Mutating a nanobody against a Segatella histidine kinase

The target was a histidine kinase from Segatella, possibly just one domain of it. Its site combined strands bearing methionine, leucine and aromatic side chains with largely polar loops. The binder was a 125-residue nanobody, numbered sequentially rather than by an antibody scheme.

Target sequence: MIRVFQTFLDKRNIPSSFVDEQRTMLHFTIDNINYLFSYNFNEDPVYVRIIIPNAGEVDLDKPEAVRMLYDLTNTYKVGKAYAANGQVWFSTEAFIYIKEEVDPLFQRMIQVLHDMLNQYRLKYNGSKSK

Starting nanobody: EVQLQASGGGFVQPGGSLRLSCAASGYPFNLFAMGWFRQAPGKEREFVSAIGPGRGGITYYADSVKGRFTISRDNSKNTVYLQMNSLRAEDTATYYCAPVLLESDDPGELKVLYWGQGTQVTVSS

The predicted pose of the binder on its target:
């Protein structure tokens, strides 16, 4: 599955690199947004995950932060918004039963994350990159 | 190619202090948490401390080192540090740094991405 995803990226001229010793996770960038792709080849069906890590600062002691994460998760099909290490993360996951047609799946997964990040930045003032 | 080198180990008396550092290259340092681990002879490698990415990253400590050890990072130098105070004989171990994926507040659920080369810390009178 990792080589299939690398081929998907190569067709789009998107460079990637492994970030783990076991070569199970890829880092790639689209429009200065960092993505991670991971899979677990020990599972049947194959499980894949795409993540936008560290999308912005968040303080879970604030009720509006919890409400924001809930609203983002509830709005987007198959997308999750959560906090780790004081940062907002977005992820989407899939089980792959049929190896054909994964290219449209990967496109959709990236699009969900892109849309979530955009909504976060526009509606909830997520990014502190200013 | 990922390179992670821990340094700053040595021999020290009980009650003494050491500062370890770990410089990373070939790796997107600012994207991941960084961790310190240690392995004493005949024991399994154990978690010591971790620090999240970004400014003001959240820190985590094993119970055995809380109040004595302080983790920090300098993202401009791609370096993580471990300040070890009030050292004890049981702190004797090889210390390793590693980038980790930590998606929860429980450091027992972290995933080590790469292991760095270790540095020896020996605490003896």

All structures and outcomes were computed, with each mutation judged from a predicted complex rather than a measurement.

At the start, the binder's CDR1 loop lay against target Val19, His27, Asn34 and Leu36, and CDR2 reached target Asn85. In CDR3, Leu101 touched target Met25 and Trp89, while Glu103 and Lys111 formed salt bridges with target Arg49 and Asp20. This sequence served as the initial working design.

Changing leucine 113 to lysine and tyrosine 114 to phenylalanine made predicted binding much weaker. Lys113 kept the backbone hydrogen bond to target Glu21 and reached target Met25, but formed no salt bridge with target Asp20. Phe114 kept the ring contacts but lost the hydrogen bond to the Asp20 backbone. Binder Leu102 also lost its bond to target Asn85, so the cost may have spread along CDR3.

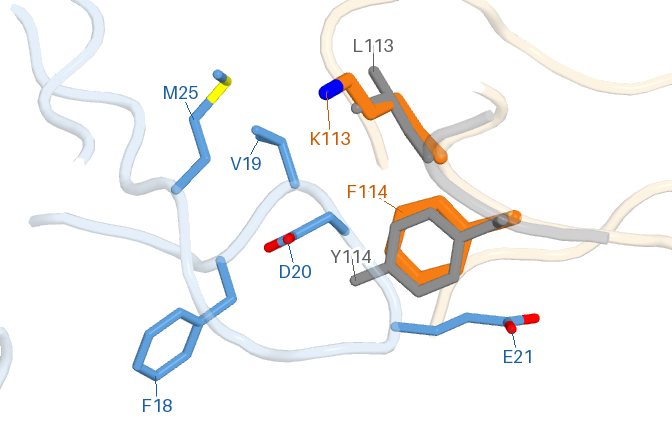
Tyrosine 114 to phenylalanine and leucine 113 to lysine near target Val19, Asp20 and Glu21, with old side chains gray, new ones orange and target residues blue. Throughout, dashed lines are the polar contacts of just the one model drawn; a bond that most other predictions lack is treated as absent in the text.

Proline 53 to alanine with leucine 113 to glutamine was predicted to bind more tightly. In CDR2, Ala53 only grazed the target, much as proline had. Gln113 kept leucine's contacts and added a hydrogen bond to the backbone of target Val19, while binder Pro28 settled against target Val19 and His27. Either mutation could have been responsible, and both entered the working design.

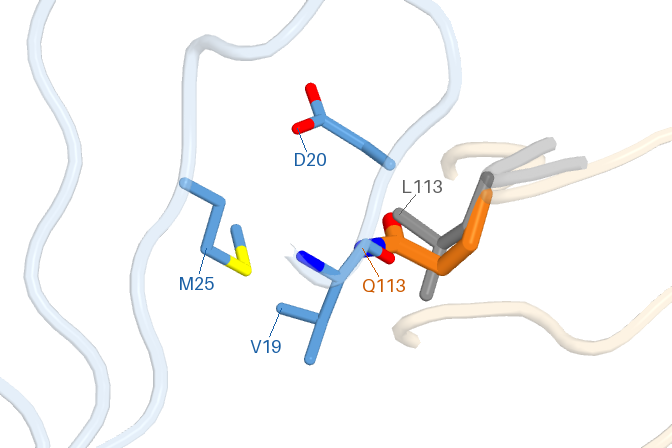
Leucine 113 to glutamine beside target Val19, Asp20 and Met25.

The next design combined leucine 31 to valine, leucine 101 to phenylalanine, lysine 111 to arginine and glutamine 113 back to leucine. Predicted binding was stronger. Val31 gave up target His27 but retained target Asn34 and Asn54, Arg111 preserved the salt bridge, and Leu113 dropped glutamine's extra hydrogen bond. Phe101 reached target Leu36 as well as Met25 and Trp89, and binder Phe32 gained Met25. Fuller coverage of this hydrophobic patch was a plausible reason, though no mutation was isolated. All four were carried forward.

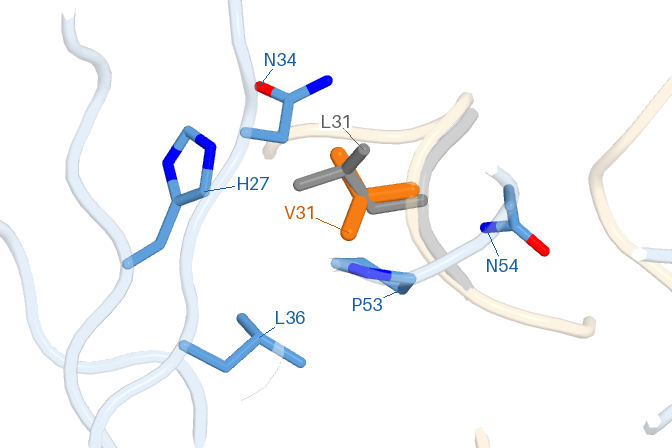
Leucine 31 to valine near target His27, Asn34 and Asn54.

Glycine 52 to tyrosine with leucine 113 to asparagine came out far behind in the prediction. Tyr52 leaned on target Asn85, and Asn113 hydrogen-bonded to the backbone of target Val19, yet binder Ile58 lost target Gly86. A large ring replacing glycine may have disturbed CDR2, but the contacts did little to explain so large a drop.

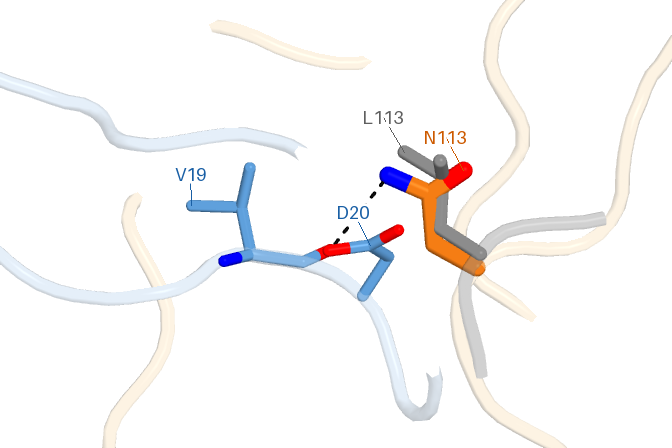
Leucine 113 to asparagine beside target Val19 and Asp20.

Together, asparagine 30 to tyrosine, valine 31 to glutamine, alanine 53 to threonine and leucine 102 to methionine gave a much poorer predicted binder. Tyr30 stayed peripheral, Gln31 reproduced valine's contacts, and Thr53 added a hydrogen bond to target Asn54. Met102 kept its backbone bond to target Asn85 but no longer rested against it. Binder Tyr27 and Phe32 lost target Val19 and Met25, respectively, suggesting that new polar contacts did not repay looser nonpolar packing.

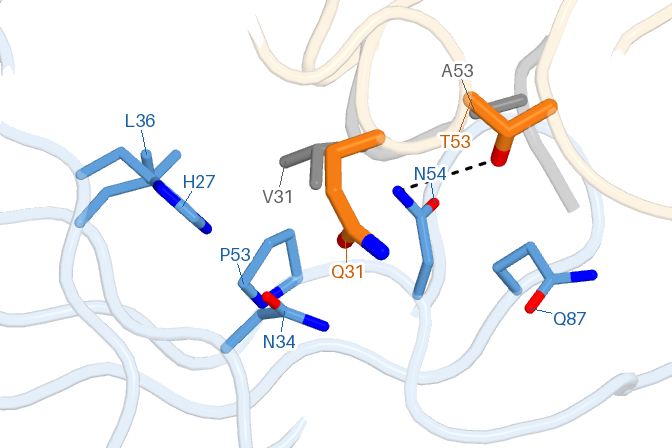
Valine 31 to glutamine and alanine 53 to threonine near target His27, Asn34 and Asn54.

With phenylalanine 32 to tryptophan, glycine 57 to arginine, serine 104 to proline and tyrosine 114 to threonine, predicted binding was far weaker. The nanobody could not be placed reliably, so the new contacts were unknown. Phe32 had sat among target Val19, Met25 and Leu36, where tryptophan might have been too large, and proline might have strained CDR3. Both explanations remained guesses.

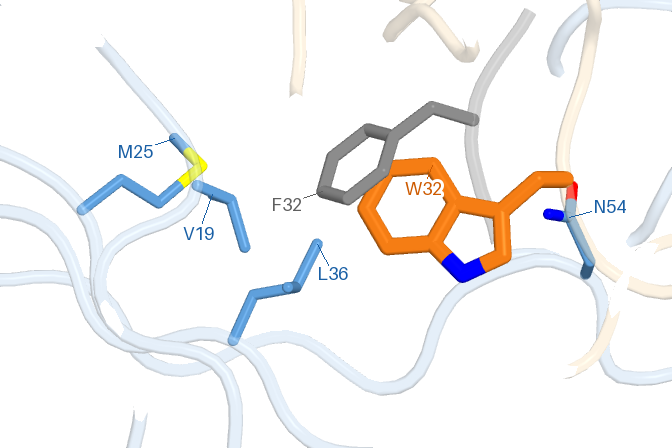
Phenylalanine 32 to tryptophan with target Val19, Met25 and Leu36.

Leucine 102 to lysine and leucine 113 to glycine were together expected to hurt badly. Lys102 no longer held target Asn85, and Gly113 kept its backbone bond but had no side chain to lay against target Asp20. Binder Glu103 also lost target Trp89, and binder Asp105 lost its bond to the Asn85 backbone. CDR3 appeared to have loosened on both sides of the site.

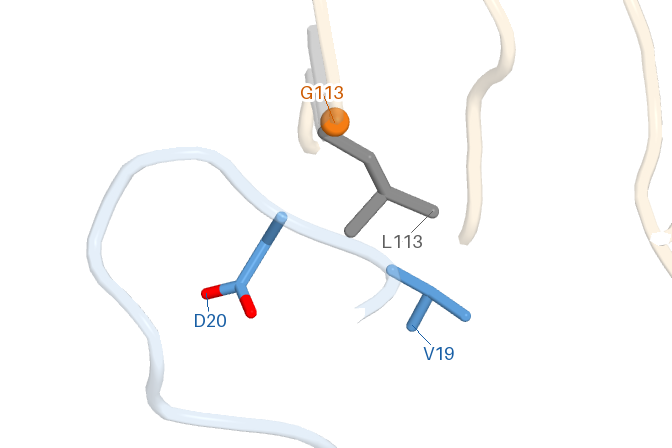
Leucine 113 to glycine beside target Val19 and Asp20.

A design carrying tyrosine 27 to glycine and leucine 102 to glycine was predicted to bind more weakly. Gly27 left target Val19, while Gly102 retained only the backbone hydrogen bond to target Asn85. Binder Glu103 and Arg111 gained contacts with target Tyr82 and Thr24, apparently too little to offset the missing side chains and the added flexibility.

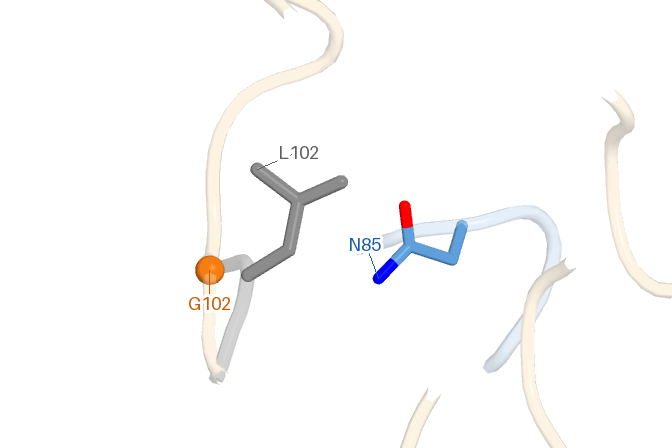
Leucine 102 to glycine beside target Asn85.

Arginine 55 to lysine with tyrosine 114 to leucine came out ahead in the prediction. Lys55 still touched target Glu57, but without arginine's salt bridge or the backbone bond to target Gln87. Leu114 touched only target Glu21, whereas tyrosine had also covered Val19 and Asp20. Binder Arg111 gained a hydrogen bond to target Thr24, but the mostly reduced contacts did not explain the result. Both mutations joined the working design.

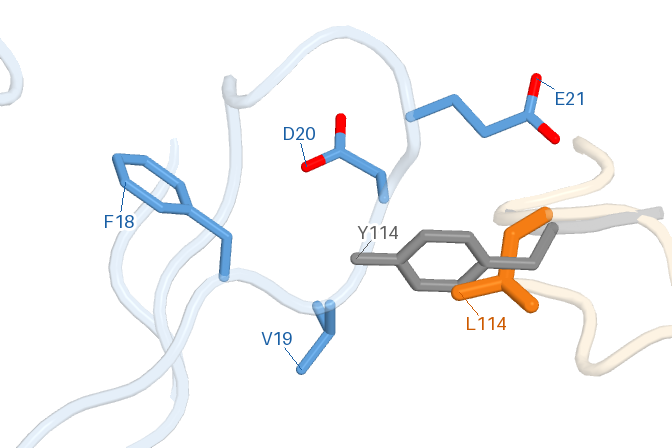
Tyrosine 114 to leucine near target Val19, Asp20 and Glu21.

Predicted binding weakened with phenylalanine 32 to valine and serine 104 to histidine. The short valine lost the ring's contacts with target Val19, Met25 and Leu36, although binder Val31 and Leu113 picked up Leu36 and Val19. His104, like serine, only skimmed the target. The vacated hydrophobic patch was the likelier cause, and binder Trp115 also lost its backbone bond to target Glu21.

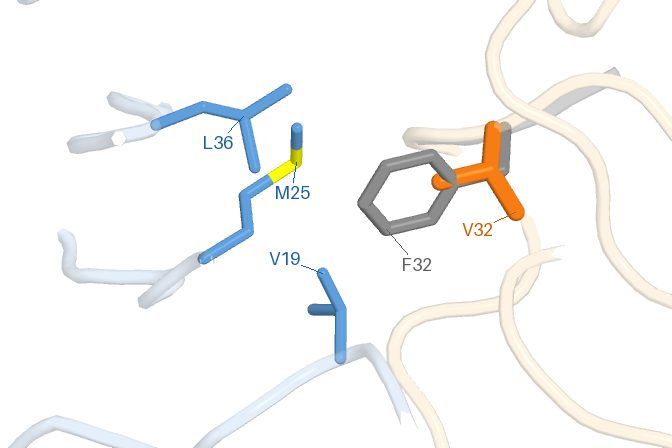
Phenylalanine 32 to valine near target Val19, Met25 and Leu36.

Reverting phenylalanine 101 to leucine and leucine 114 to tyrosine produced a poorer predicted binder. Leu101 fell short of target Leu36, and binder Phe32 lost target Met25, reversing the gains that had accompanied Phe101. Tyr114 recovered its old contacts, but binder Tyr27 lost its hold on target Val19. The two tyrosines may have competed there in this design.

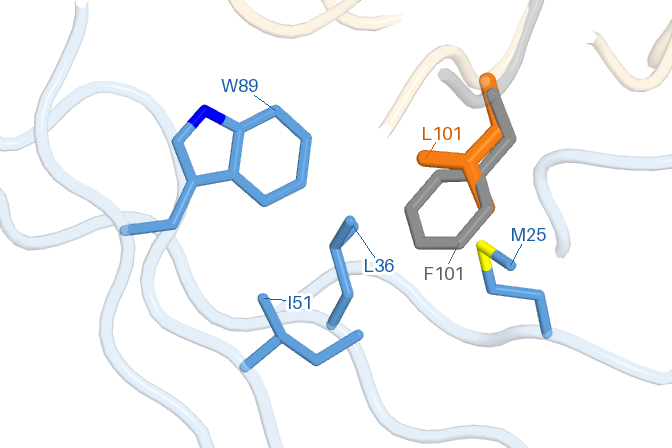
Phenylalanine 101 to leucine among target Met25, Leu36, Ile51 and Trp89.

Alanine 53 to glutamine plus aspartate 105 to glutamine was expected to hurt. Gln53 hydrogen-bonded to target Asn54, as threonine had, again without an overall gain. Gln105 gave up aspartate's bond to the backbone of target Asn85 and merely brushed target Leu60. The short carboxylate may have been better placed to secure CDR3.

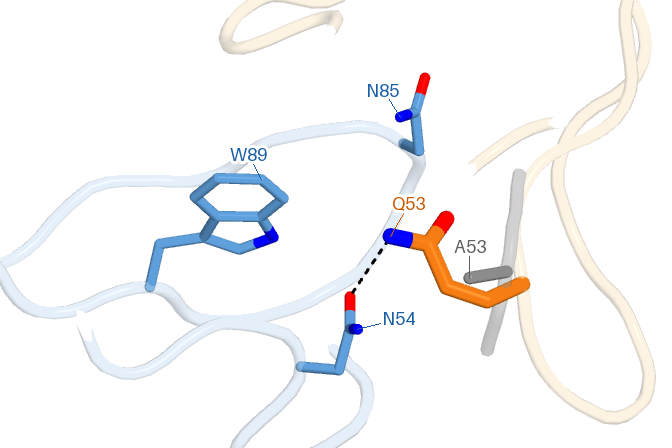
Alanine 53 to glutamine near target Asn54, Asn85 and Trp89.

Mutating proline 28 to isoleucine and leucine 102 to glutamine left predicted binding much weaker. Ile28 lost target His27 and only grazed target Val19, and binder Tyr27 lost its hydrogen bond to the Val19 backbone. Gln102 stayed against target Asn85 but without the backbone bond. Proline's rigid ring may have helped present CDR1, though either mutation could account for the drop.

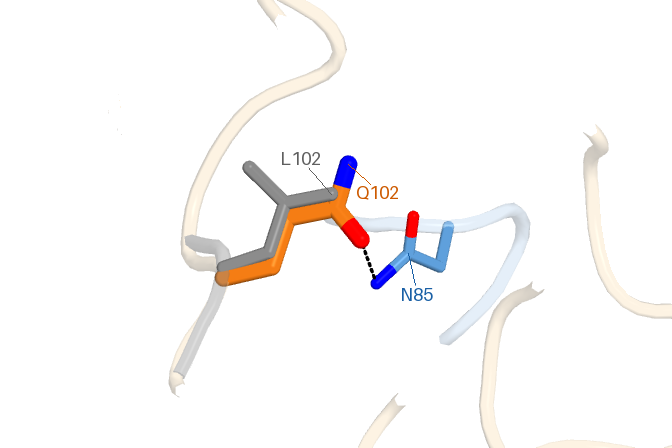
Leucine 102 to glutamine beside target Asn85.

Leucine 102 to isoleucine with aspartate 105 to phenylalanine fell behind in the prediction. Ile102 preserved leucine's interactions with target Asn85, while Phe105 traded its hydrogen bond to that residue for contact with target Leu60. Binder Phe101 also slipped off target Leu36. The new hydrophobic contact seemed a poor exchange, although isoleucine's branching could also have shifted the loop.

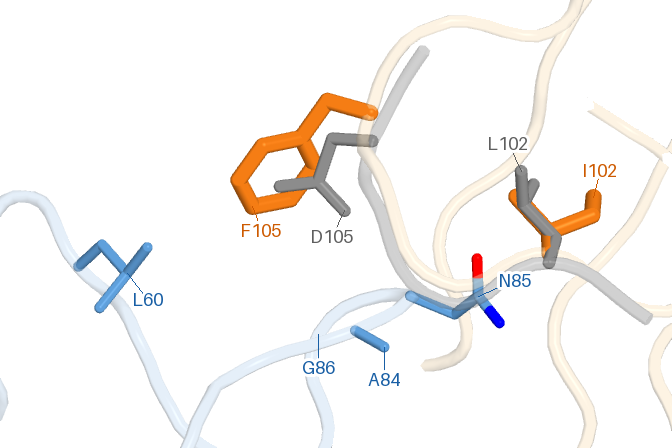
Leucine 102 to isoleucine and aspartate 105 to phenylalanine near target Leu60, Asn85 and Gly86.

Valine 31 to leucine, serine 104 to threonine, glycine 108 to serine and leucine 114 to tyrosine were jointly predicted to weaken binding. Leu31 matched valine's contacts, which by then included target His27, and Thr104 and Ser108 added none. Tyr114 again spread across target Val19 to Glu21. Meanwhile binder Phe32 lost target Met25 and binder Trp115 lost its bond to Glu21, so the cost may have been indirect.

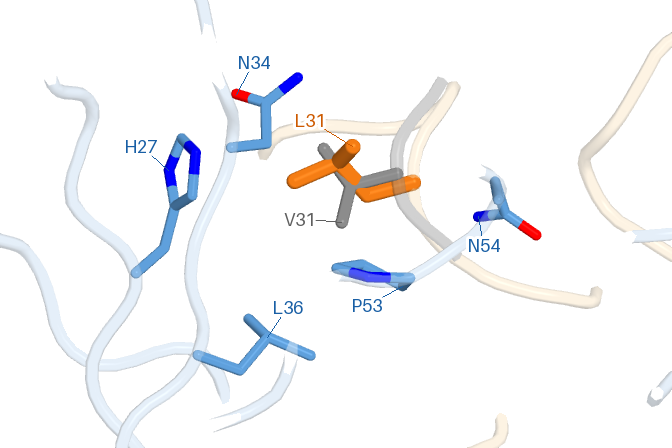
Valine 31 to leucine near target His27, Asn34 and Asn54.

Phenylalanine 101 to tyrosine with leucine 113 to phenylalanine was predicted to bind far more weakly. Tyr101 kept target Met25 and Trp89 but lost Leu36, perhaps because its hydroxyl suited the nonpolar patch poorly. Phe113 extended onto target Val19 and Met25, while binder Trp115 lost its backbone bond to target Glu21. The added bulk may have disturbed that backbone pairing.

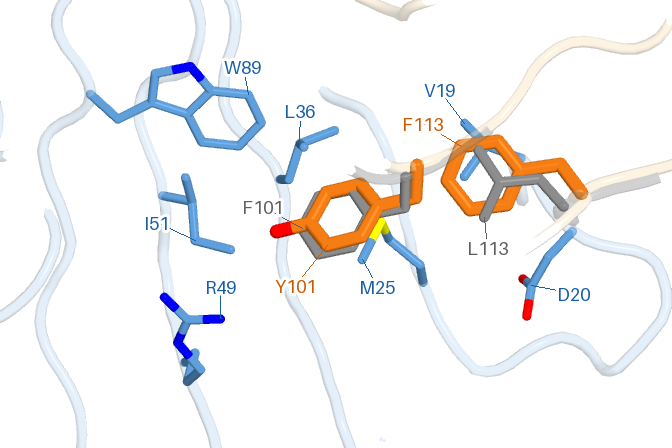
Phenylalanine 101 to tyrosine and leucine 113 to phenylalanine near target Val19, Met25, Leu36 and Trp89.

A much poorer predicted binder resulted from proline 28 to serine and serine 104 to leucine. Ser28 replaced proline's packing against target Val19 and His27 with a hydrogen bond to His27, and binder Phe32 lost target Met25. Leu104 found little to touch. As with isoleucine at position 28, losing proline may have unsettled CDR1.

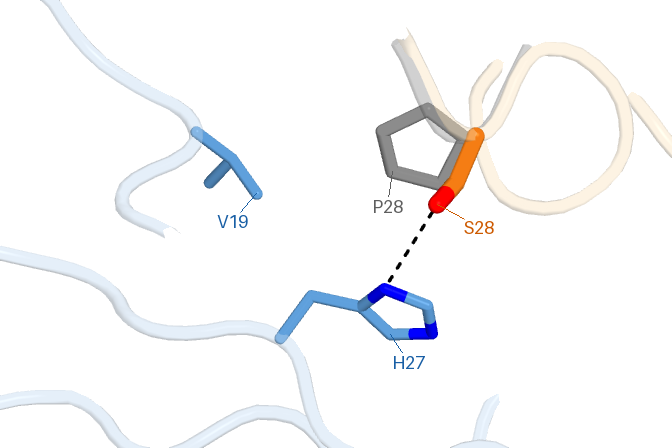
Proline 28 to serine beside target Val19 and His27.

Serine 104 to phenylalanine and leucine 114 to asparagine were expected to hurt considerably. Phe104 hardly reached the target, probably leaving its ring exposed. Asn114 hydrogen-bonded to the backbone of target Val19, while binder Tyr27 lost both its bond and its packing there, and binder Phe101 lost target Leu36. Asparagine may have displaced a more useful partner for Val19.

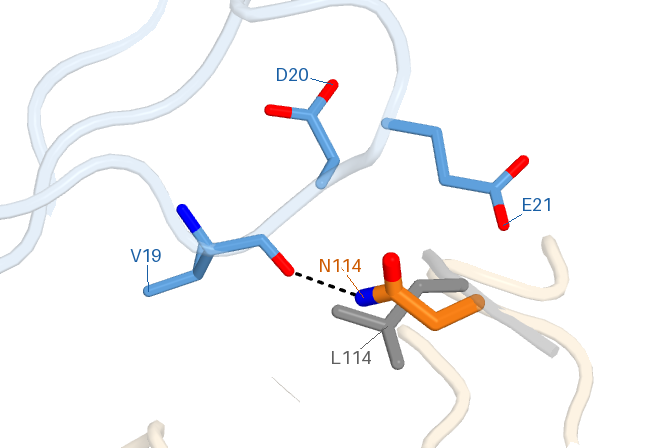
Leucine 114 to asparagine near target Val19, Asp20 and Glu21.

The best design overall was the working design that gained Lys55 and Leu114. It differed from the start by leucine 31 to valine, proline 53 to alanine, arginine 55 to lysine, leucine 101 to phenylalanine, lysine 111 to arginine and tyrosine 114 to leucine. Its predicted binding was much stronger than the starting nanobody's, and its interface was modelled with confidence.

Final nanobody: EVQLQASGGGFVQPGGSLRLSCAASGYPFNVFAMGWFRQAPGKEREFVSAIGAGKGGITYYADSVKGRFTISRDNSKNTVYLQMNSLRAEDTATYYCAPVFLESDDPGELRVLLWGQGTQVTVSS

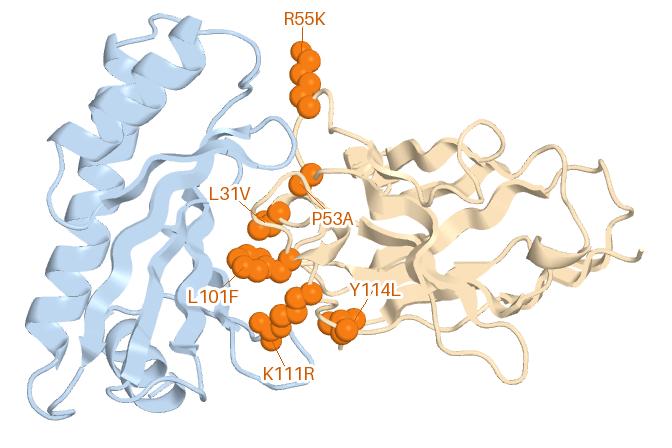
The whole final complex, with the target pale blue, the binder pale orange and side chains that differ from the start as orange spheres.

Because mutations always came in groups, the preferences at single positions remained inferences. The predictions favored phenylalanine at binder positions 32 and 101, covering target Val19, Met25, Leu36 and Trp89, with binder Tyr27, Pro28 and a compact Val31 alongside. They favored binder Leu102 and Asp105 holding target Asn85, supported by binder Ile58 and Tyr60. Binder Glu103 and Arg111 supplied opposite charges for target Arg49 and Asp20 in the best design. Along target Glu21, the predictions favored backbone bonds from binder residues 113 and 115, with leucine at 114 and leucine or glutamine at 113.

The predictions disfavored designs that resized Phe32 or Phe101, replaced Pro28, Leu102 or Asp105, or enlarged the small residues at binder positions 52 and 104 or Ala53. Extra hydrogen bonds at the rim were no reliable guide, particularly when the hydrophobic center loosened as they formed.